Scientist: How does a small helical protein hold on to a surface that mixes aromatic rings with charged side chains? It has to cover the rings while giving the charges partners that make up for lost water. Our target is ribonuclease H from Caenorhabditis, possibly just one domain, and the binder is a 66-residue minibinder.

Target: MSKFYGVAHGFKRGVFTEWAEAKKQIDKFPQPVYKKFETEEEAQKYVDDRKPKKVESTFPESTHDTYYAVARGHSVGVFTNYNEVKEHIKNYPQPLHKKWSTLEEAIAYFHKYYEGKEEAKKAENEEKPDKSEKRESKRKADQEESVEKKKKKKF

Starting binder: MSPAEAAELRDMADFMAKRYVREGGTGGKEAVLAIAREILTPSDFRYFRMYHGDEIDAALRRYRAQ

Predicted starting complex, target first:
């Protein structure tokens, strides 16, 4: 029968009629979202239902304790207010978001899962920390474990 | 189902198994079938489950050995 592949989240989103073309958009893309349909109308609706209405191009200041990266939602980007994040993912099919303790981690997560970009691992984060530090970073370890799952993107 | 369609589903089985392993999946064939159920049409999934289960097992073993 007729076959249509809806790629809702991949390198290029859209409806494809060949598996090989759809596969190119999802291979090595982290957590892609795609589905096979018998009609173009179903495939197009699947893709349209998963299109963000807004891509936030500006990031918040790095003065907060918590950041939320939204890679799949009605609005996508990095936010600091969880009540807003709840609205960005409400009634959105297959949302994807994650909490982070630093802006840099949230931005890296957003670029990776929204665009499929592999971030440079050593983002030279050796800023002049000089004092604040040191004391507690258990949270960081947990988040770094979450980030480790990115190794699948390299292969 | 045509030979071309069957070949395509076979390639999809390999692809899904490969991704499952590379993303850290530790389950077996049933985990990959659950993924395929969400992606394929109902009729393709029935065919897929019936005829591609052994290929999924083989692919999982192959990609875990790499």
């Amino acid at each position: 029968m007729s076959k249509f592949y809806g790629v809702a989240h991949g390198f290029k989103r859209g409806v494809f009629t060949e598996w090989a073309e759809a596969k190119k958009q999802i291979d090595k893309f982290p957590q892609p979202v795609y589905k096979k349909f018998e009609t173009e109308e179903e495939a197009q609706k699947y893709v349209d239902d998963r299109k963000p209405k807004k891509v936030e191009s500006t990031f918040p200041e790095s003065t907060h304790d918590t950041y939320y990266a939204v890679a799949r939602g009605h609005s996508v980007g990095v936010f600091t207010n969880y009540n807003e994040v709840k609205e960005h993912i409400k009634n959105y099919p297959q949302p994807l978001h994650k909490k982070w303790s630093t802006l840099e981690e949230a931005i890296a997560y957003f670029h990776k899962y929204y665009e499929g970009k592999e971030e440079a691992k050593k983002a030279e984060n050796e800023e002049k920390p000089d004092k604040s530090e040191k004391r507690e970073s258990k949270r960081k370890a947990d988040q770094e474990e979450s980030v480790e799952k990115k190794k699948k993107k390299k292969f | 189902m045509s030979p071309a369609e069957a070949a395509e589903l076979r390639d999809m089985a390999d692809f899904m198994a490969k991704r499952y392993v590379r993303e850290g999946g530790t389950g077996g064939k049933e985990a990959v079938l659950a993924i395929a159920r969400e992606i394929l049409t109902p009729s393709d999934f029935r065919y897929f489950r019936m005829y591609h289960g052994d290929e999924i097992d083989a692919a999982l073993r192959r990609y875990r050995a790499q």

Colleague: Every structure and binding effect here is computed, not measured. The binder's first helix lies against the target's helical Trp19, Lys23 and Ile26. Its second helix and the following loop meet the target's strand from Tyr34 to Phe37. Each mutant is compared with the incumbent, the best design so far.

Scientist: What does E8Y do, in the first helix?

Colleague: It ranks far lower. The binder's Glu8 forms a salt bridge with the target's Lys3 and hydrogen bonds to Tyr5 and the Trp19 backbone. With tyrosine, no reliable complex emerges, probably because a bulky neutral ring cannot replace that carboxylate.

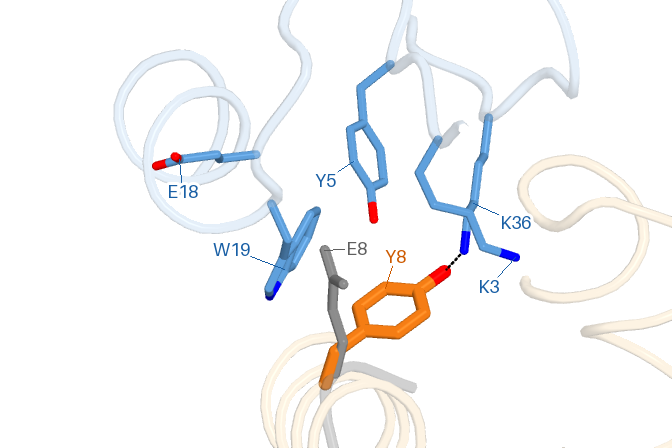
E8Y near the target's Lys3, Tyr5 and Trp19, with the old side chain gray, the new one orange and target residues blue. The close-ups each come from a single predicted structure, whose polar contacts are dashed; the text follows the consensus of the predictions, so the two can differ.

Scientist: And I39Y, in the second helix?

Colleague: Predicted binding is much weaker, and the binder finds no dependable position. Its Ile39 rests against the target's Tyr34 and makes a backbone hydrogen bond with Lys36. A larger ring may disturb that close approach.

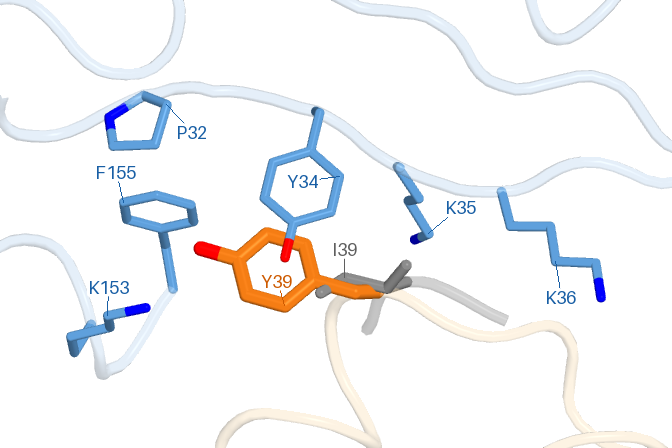
I39Y beside the target's Tyr34, Lys35 and Lys36.

Scientist: Suppose E8Y comes with E23S and I39T.

Colleague: That mutant ranks far lower, with no trustworthy arrangement. The binder's Glu23 only grazes the target's Gln31 and Pro32, and threonine offers less nonpolar surface than Ile39. Neither can be judged, since E8Y is damaging enough alone.

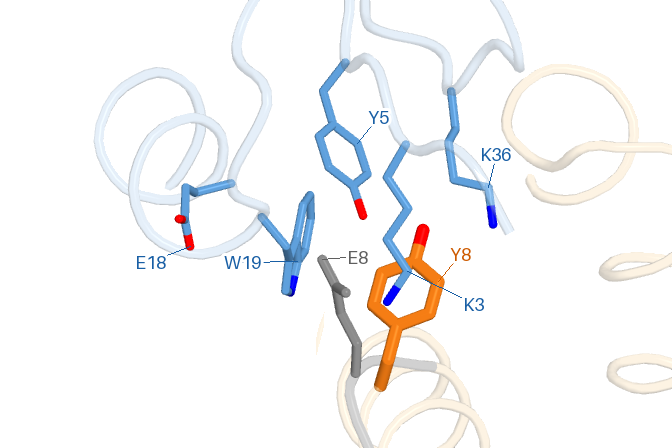
E8Y with the target's Lys3, Tyr5 and Trp19.

Scientist: What about R19Q with G53P?

Colleague: The pair is predicted to bind more tightly and becomes the incumbent. In the first helix, Arg19 hydrogen bonds to the backbone of the target's Ile26 and Phe29, whereas glutamine just brushes Phe29 and Pro32. Elsewhere, the binder's Lys18 gains a salt bridge to Asp27, and its Met12 reaches Lys36. Position 53, in the third helix, makes no lasting contact. The helices may settle better, but the credit cannot be divided.

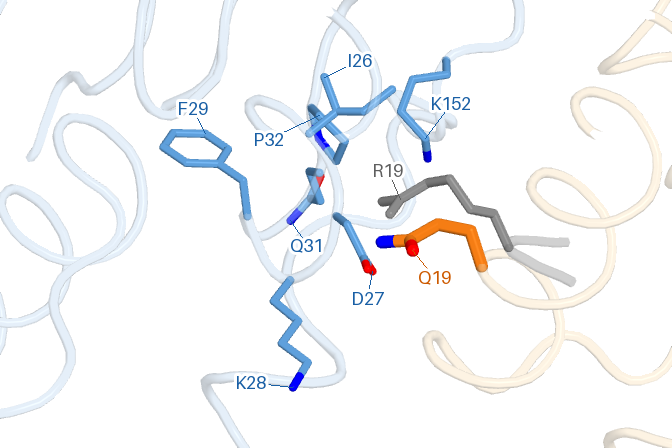
R19Q near the target's Ile26, Phe29 and Pro32.

Scientist: How do E23N, I39N and S43K fare?

Colleague: They rank far lower, leaving the complex uncertain. Asparagine replaces Ile39's hydrocarbon against the target's Tyr34 with a polar amide, my main suspect. The binder's Glu23 and Ser43 make only glancing contacts, though their mutations may contribute.

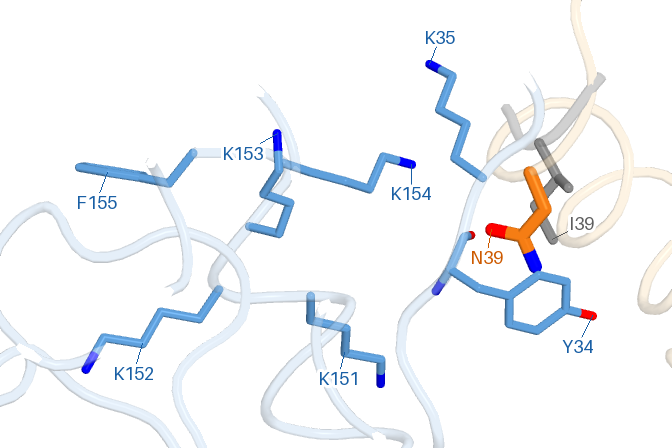
I39N beside the target's Tyr34 and Lys35.

Scientist: Take F15M and L40R together.

Colleague: Binding is predicted to be much weaker, without a credible placement. The binder's Phe15 spreads over the target's Trp19, Lys23, Ile26, Asp27 and Tyr34, while its loop residue Leu40 skims Lys35. Flexible methionine may fit poorly, or arginine may be repelled by the strand's lysines.

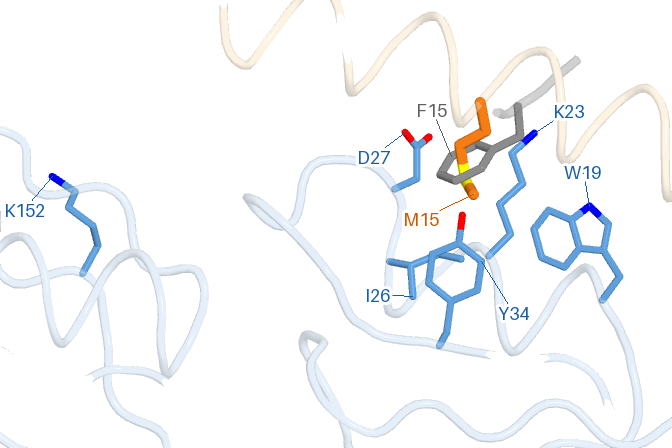
F15M among the target's Trp19, Lys23, Ile26 and Tyr34.

Scientist: And K18R with E23K, both in the first helix?

Colleague: The rank is essentially unchanged, so the incumbent stays. Arginine keeps Lys18's salt bridge to the target's Asp27 but sits near the like charge of the target's Lys23. The binder shifts, and its new lysine grazes Arg139, Lys140 and Asp142 instead of Gln31 and Pro32.

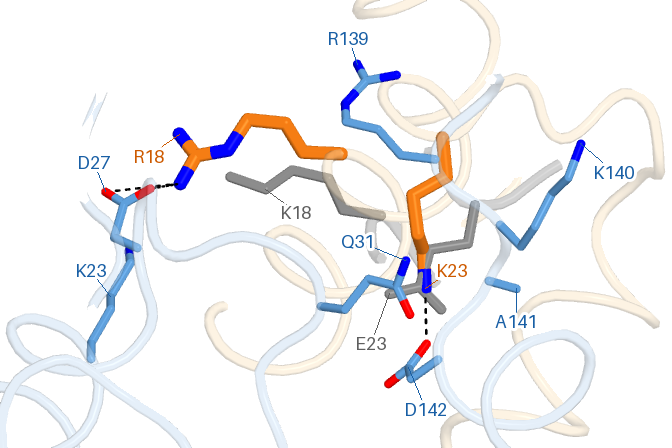
K18R and E23K with the target's Lys23, Asp27, Gln31 and Arg139.

Scientist: What happens with E8K and Y20H?

Colleague: This mutant ranks far lower. The incumbent's Glu8 pairs with the target's Lys3 and Lys36, but lysine turns to Glu18. The binder moves, losing its Lys18 salt bridge, Phe15's contact with Tyr34 and its Glu38 backbone bond to Lys35. Position 20 has no steady contact either way, so charge reversal is the likelier cause.

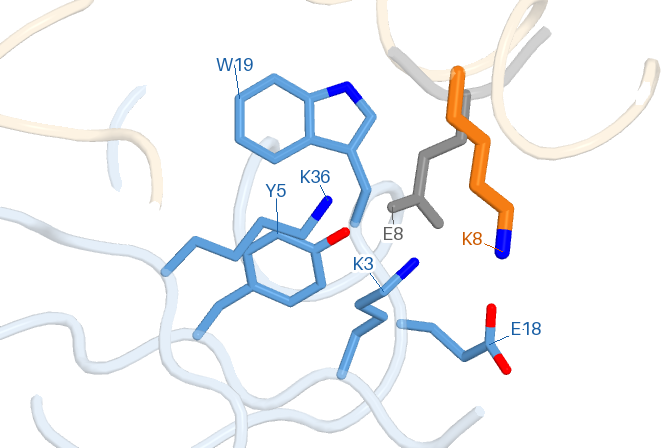
E8K near the target's Lys3, Glu18 and Lys36.

Scientist: How about E23N with I39F?

Colleague: Much weaker binding is predicted, and no convincing complex forms. Phenylalanine is hydrophobic like Ile39, so the trouble may be its shape beside the target's Tyr34. That echoes I39Y, although E23N is not tested separately.

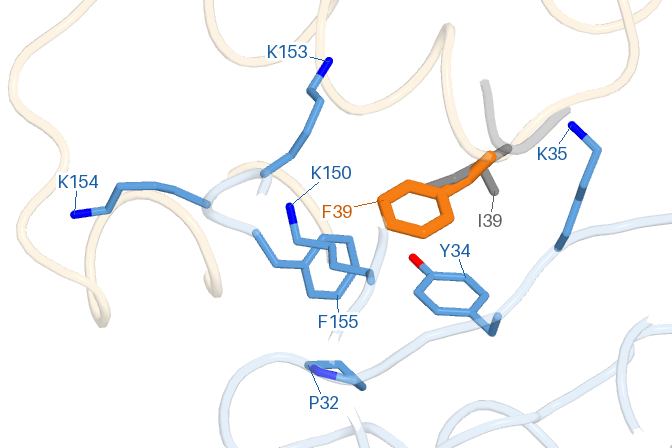
I39F beside the target's Pro32, Tyr34 and Lys35.

Scientist: What does T41P do, in the loop after the second helix?

Colleague: It ranks higher and is carried forward. Threonine lies against the target's Lys36 and Phe37, and proline extends this to Glu38. The binder's Leu40 now leans on Lys36, and its Ser43 hydrogen bonds to the target's Glu38. Proline restricts the backbone, which plausibly holds the loop in a shape that suits the strand.

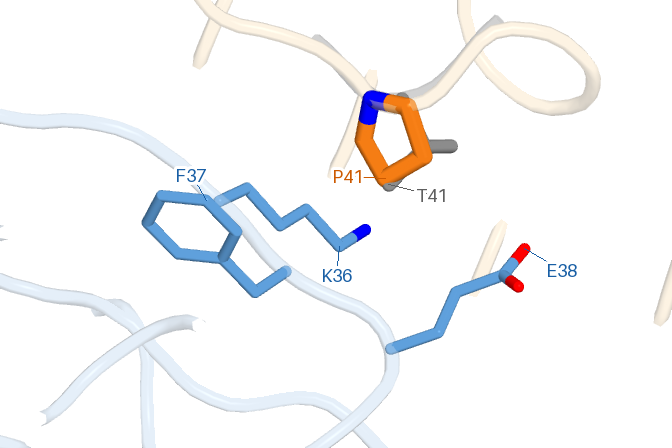
T41P against the target's Lys36, Phe37 and Glu38.

Scientist: And Q19N combined with P41T?

Colleague: That is predicted to bind more weakly. Asparagine sits closer against the target's Pro32 than glutamine does, but restoring threonine removes the loop's added contacts, and the binder's Asp11 stops resting on Trp19. Losing proline could explain the drop, leaving asparagine's effect unclear.

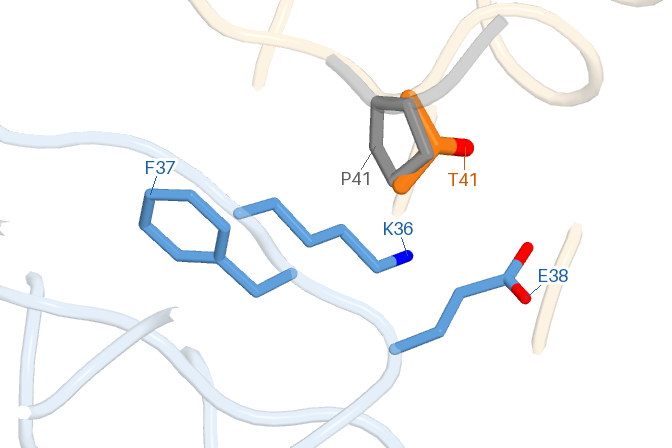
P41T against the target's Lys36, Phe37 and Glu38.

Scientist: Consider F15W, Q19N and D44N.

Colleague: Together they rank far lower. Tryptophan keeps Phe15's partners and adds a hydrogen bond to the target's Asp27, while Asn19 hardly reaches Pro32. In the third helix, Asp44's salt bridge to Lys36 becomes a neutral hydrogen bond, and the binder's Pro41 leaves Phe37. Lost charge or added bulk could be responsible.

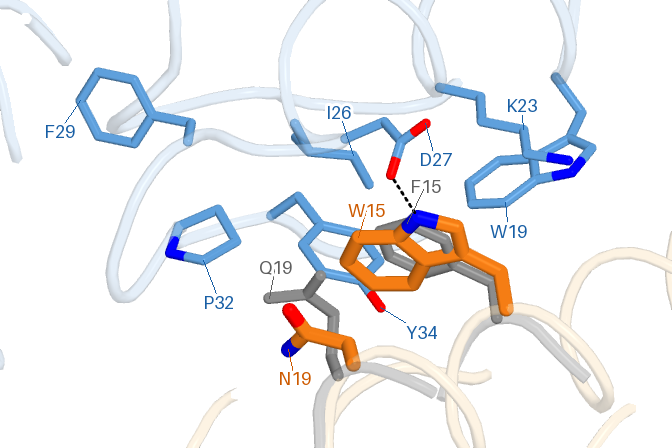
F15W and Q19N near the target's Trp19, Asp27, Pro32 and Tyr34.

Scientist: What about E5D, early in the first helix?

Colleague: Predicted binding stays about level, and the mutation is not kept. Glutamate brushes the target's Met1, whereas aspartate forms a salt bridge with Lys3. An exposed ion pair may gain little over contact with water.

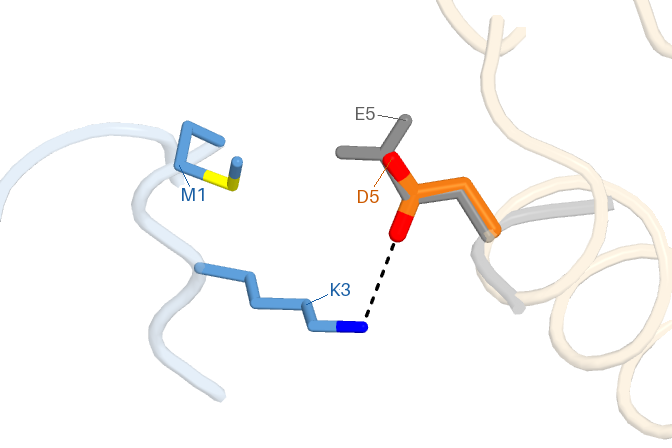
E5D near the target's Met1 and Lys3.

Scientist: And I39W?

Colleague: It ranks far lower. Tryptophan keeps the backbone bond to the target's Lys36 and spreads from Tyr34 onto Val33 and Lys35. Those contacts do not explain the loss, though large rings again seem to suit this position poorly.

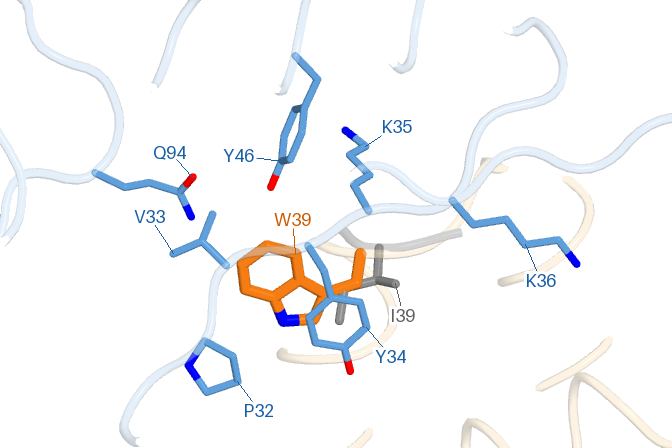
I39W beside the target's Val33, Tyr34, Lys35 and Lys36.

Scientist: Suppose we combine E5D, P41H and D44A.

Colleague: The mutant is predicted to bind far more weakly, with no reliable docking. E5D alone is neutral, which points toward the others. Histidine gives up proline's rigidity beside the target's Phe37, and alanine cannot replace Asp44's salt bridge to Lys36.

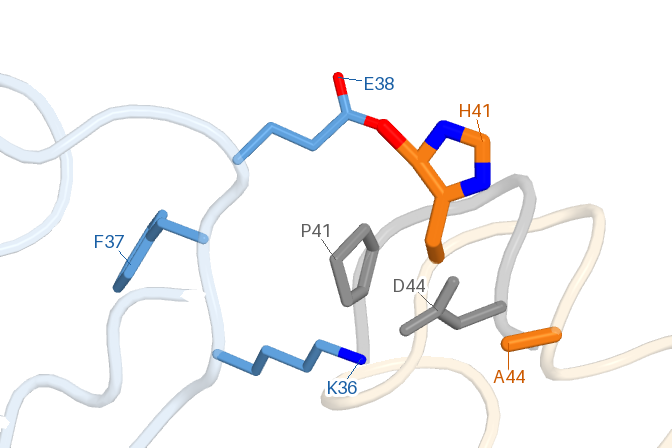
P41H and D44A near the target's Lys36, Phe37 and Glu38.

Scientist: How do L9V, F15R and R22W come out?

Colleague: They rank far lower, and the binder's placement is unresolved. In the first helix, Leu9 grazes the target's Lys36 and Arg22 lies against Lys28. Arginine at position 15 would bring positive charge to the Trp19 patch, near Lys23. That seems unfavorable, but all three could matter.

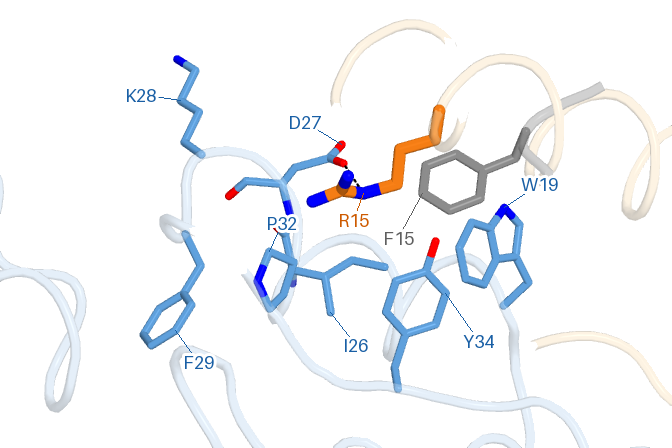
F15R among the target's Trp19, Ile26, Asp27 and Tyr34.

Scientist: What about E5D, F15V and H52Y?

Colleague: This mutant is predicted to bind more tightly and becomes the incumbent. Valine keeps only the target's Trp19 and Lys23 from Phe15's partners, Asp5 pairs with Lys3, and position 52, in the third helix, has no stable contact. The binder's Glu8 now rests on Tyr5, and its Arg22 hydrogen bonds to the Asp27 backbone. However, its Asp11 stops lying against Trp19, and its Ser43 loses its hydrogen bond. A smaller side chain may let the helix reseat, but valine's share cannot be separated from tyrosine's.

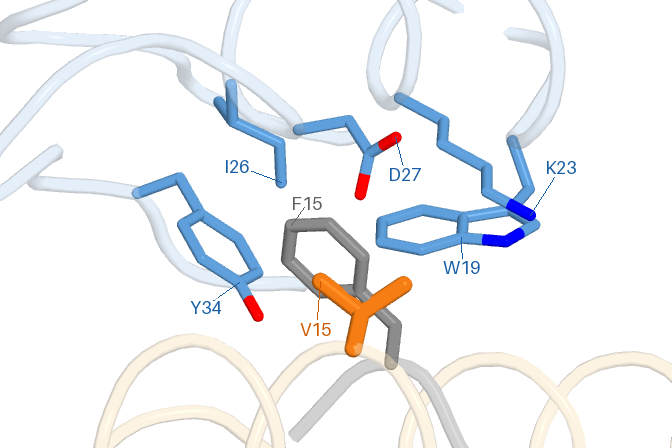
F15V near the target's Trp19, Lys23, Ile26 and Tyr34.

Scientist: And M16N, E38H and I39E?

Colleague: They rank far lower. In the first helix, Asn16 only skims the target's Tyr34, as methionine does. Histidine loses the backbone bond from the binder's Glu38 to Lys35, and Arg22 loses its bond too. Glu39 keeps isoleucine's contacts and adds a hydrogen bond to Tyr34, but partly burying a charge may cost more than that returns.

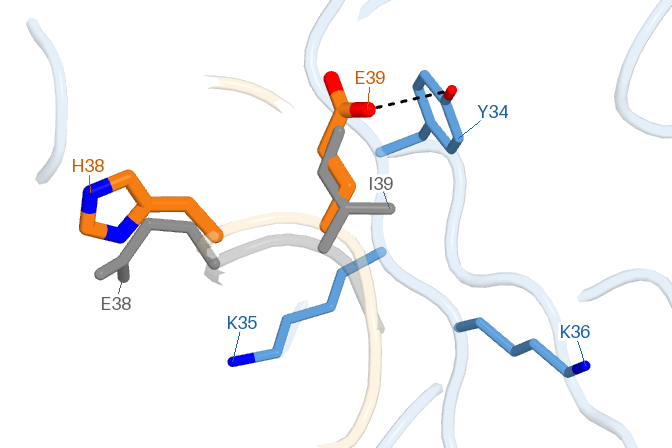
I39E and E38H beside the target's Tyr34, Lys35 and Lys36.

Scientist: Which design is best overall?

Colleague: The one carrying E5D, F15V, R19Q, T41P, H52Y and G53P. It ranks far higher than the start, and its interface is predicted with confidence.

Final binder: MSPADAAELRDMADVMAKQYVREGGTGGKEAVLAIAREILPPSDFRYFRMYYPDEIDAALRRYRAQ

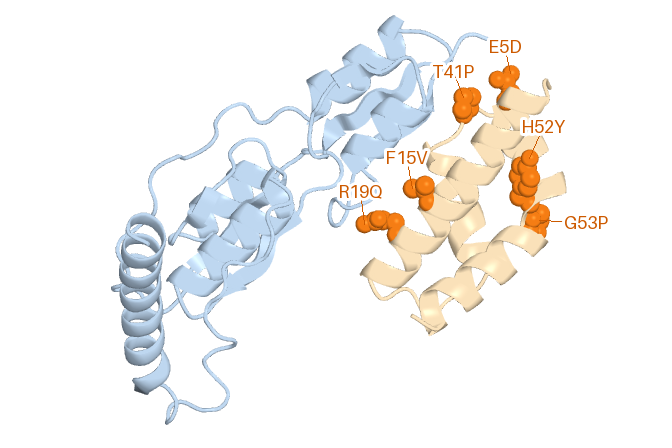
The final complex, with the target pale blue, the binder pale orange and side chains that differ from the start as orange spheres.

Scientist: So what does this target want from a binder?

Colleague: The predictions favor acids facing its lysines and compact nonpolar groups against its rings. The binder's Glu8 serves the target's Lys3, Tyr5 and Lys36, with Asp11 pairing with Lys23 and Asp44 with Lys36. Met12 and Val15 cover Trp19, while Lys18, Gln19 and Arg22 offer polar partners to the loop around Asp27 and Phe29. Along the strand, the binder's Glu38 and Ile39 make backbone hydrogen bonds, isoleucine fits against Tyr34, and Pro41 rests on Phe37.

The clearest things to avoid are tyrosine at position 8 and large rings at 39. Evidence from combined mutations also cautions against positive charge at 8 or 15, polar residues at 39 and removing the acid at 44. Extra contacts alone do not assure tighter predicted binding, so keep the side chains whose shape and charge match their partners.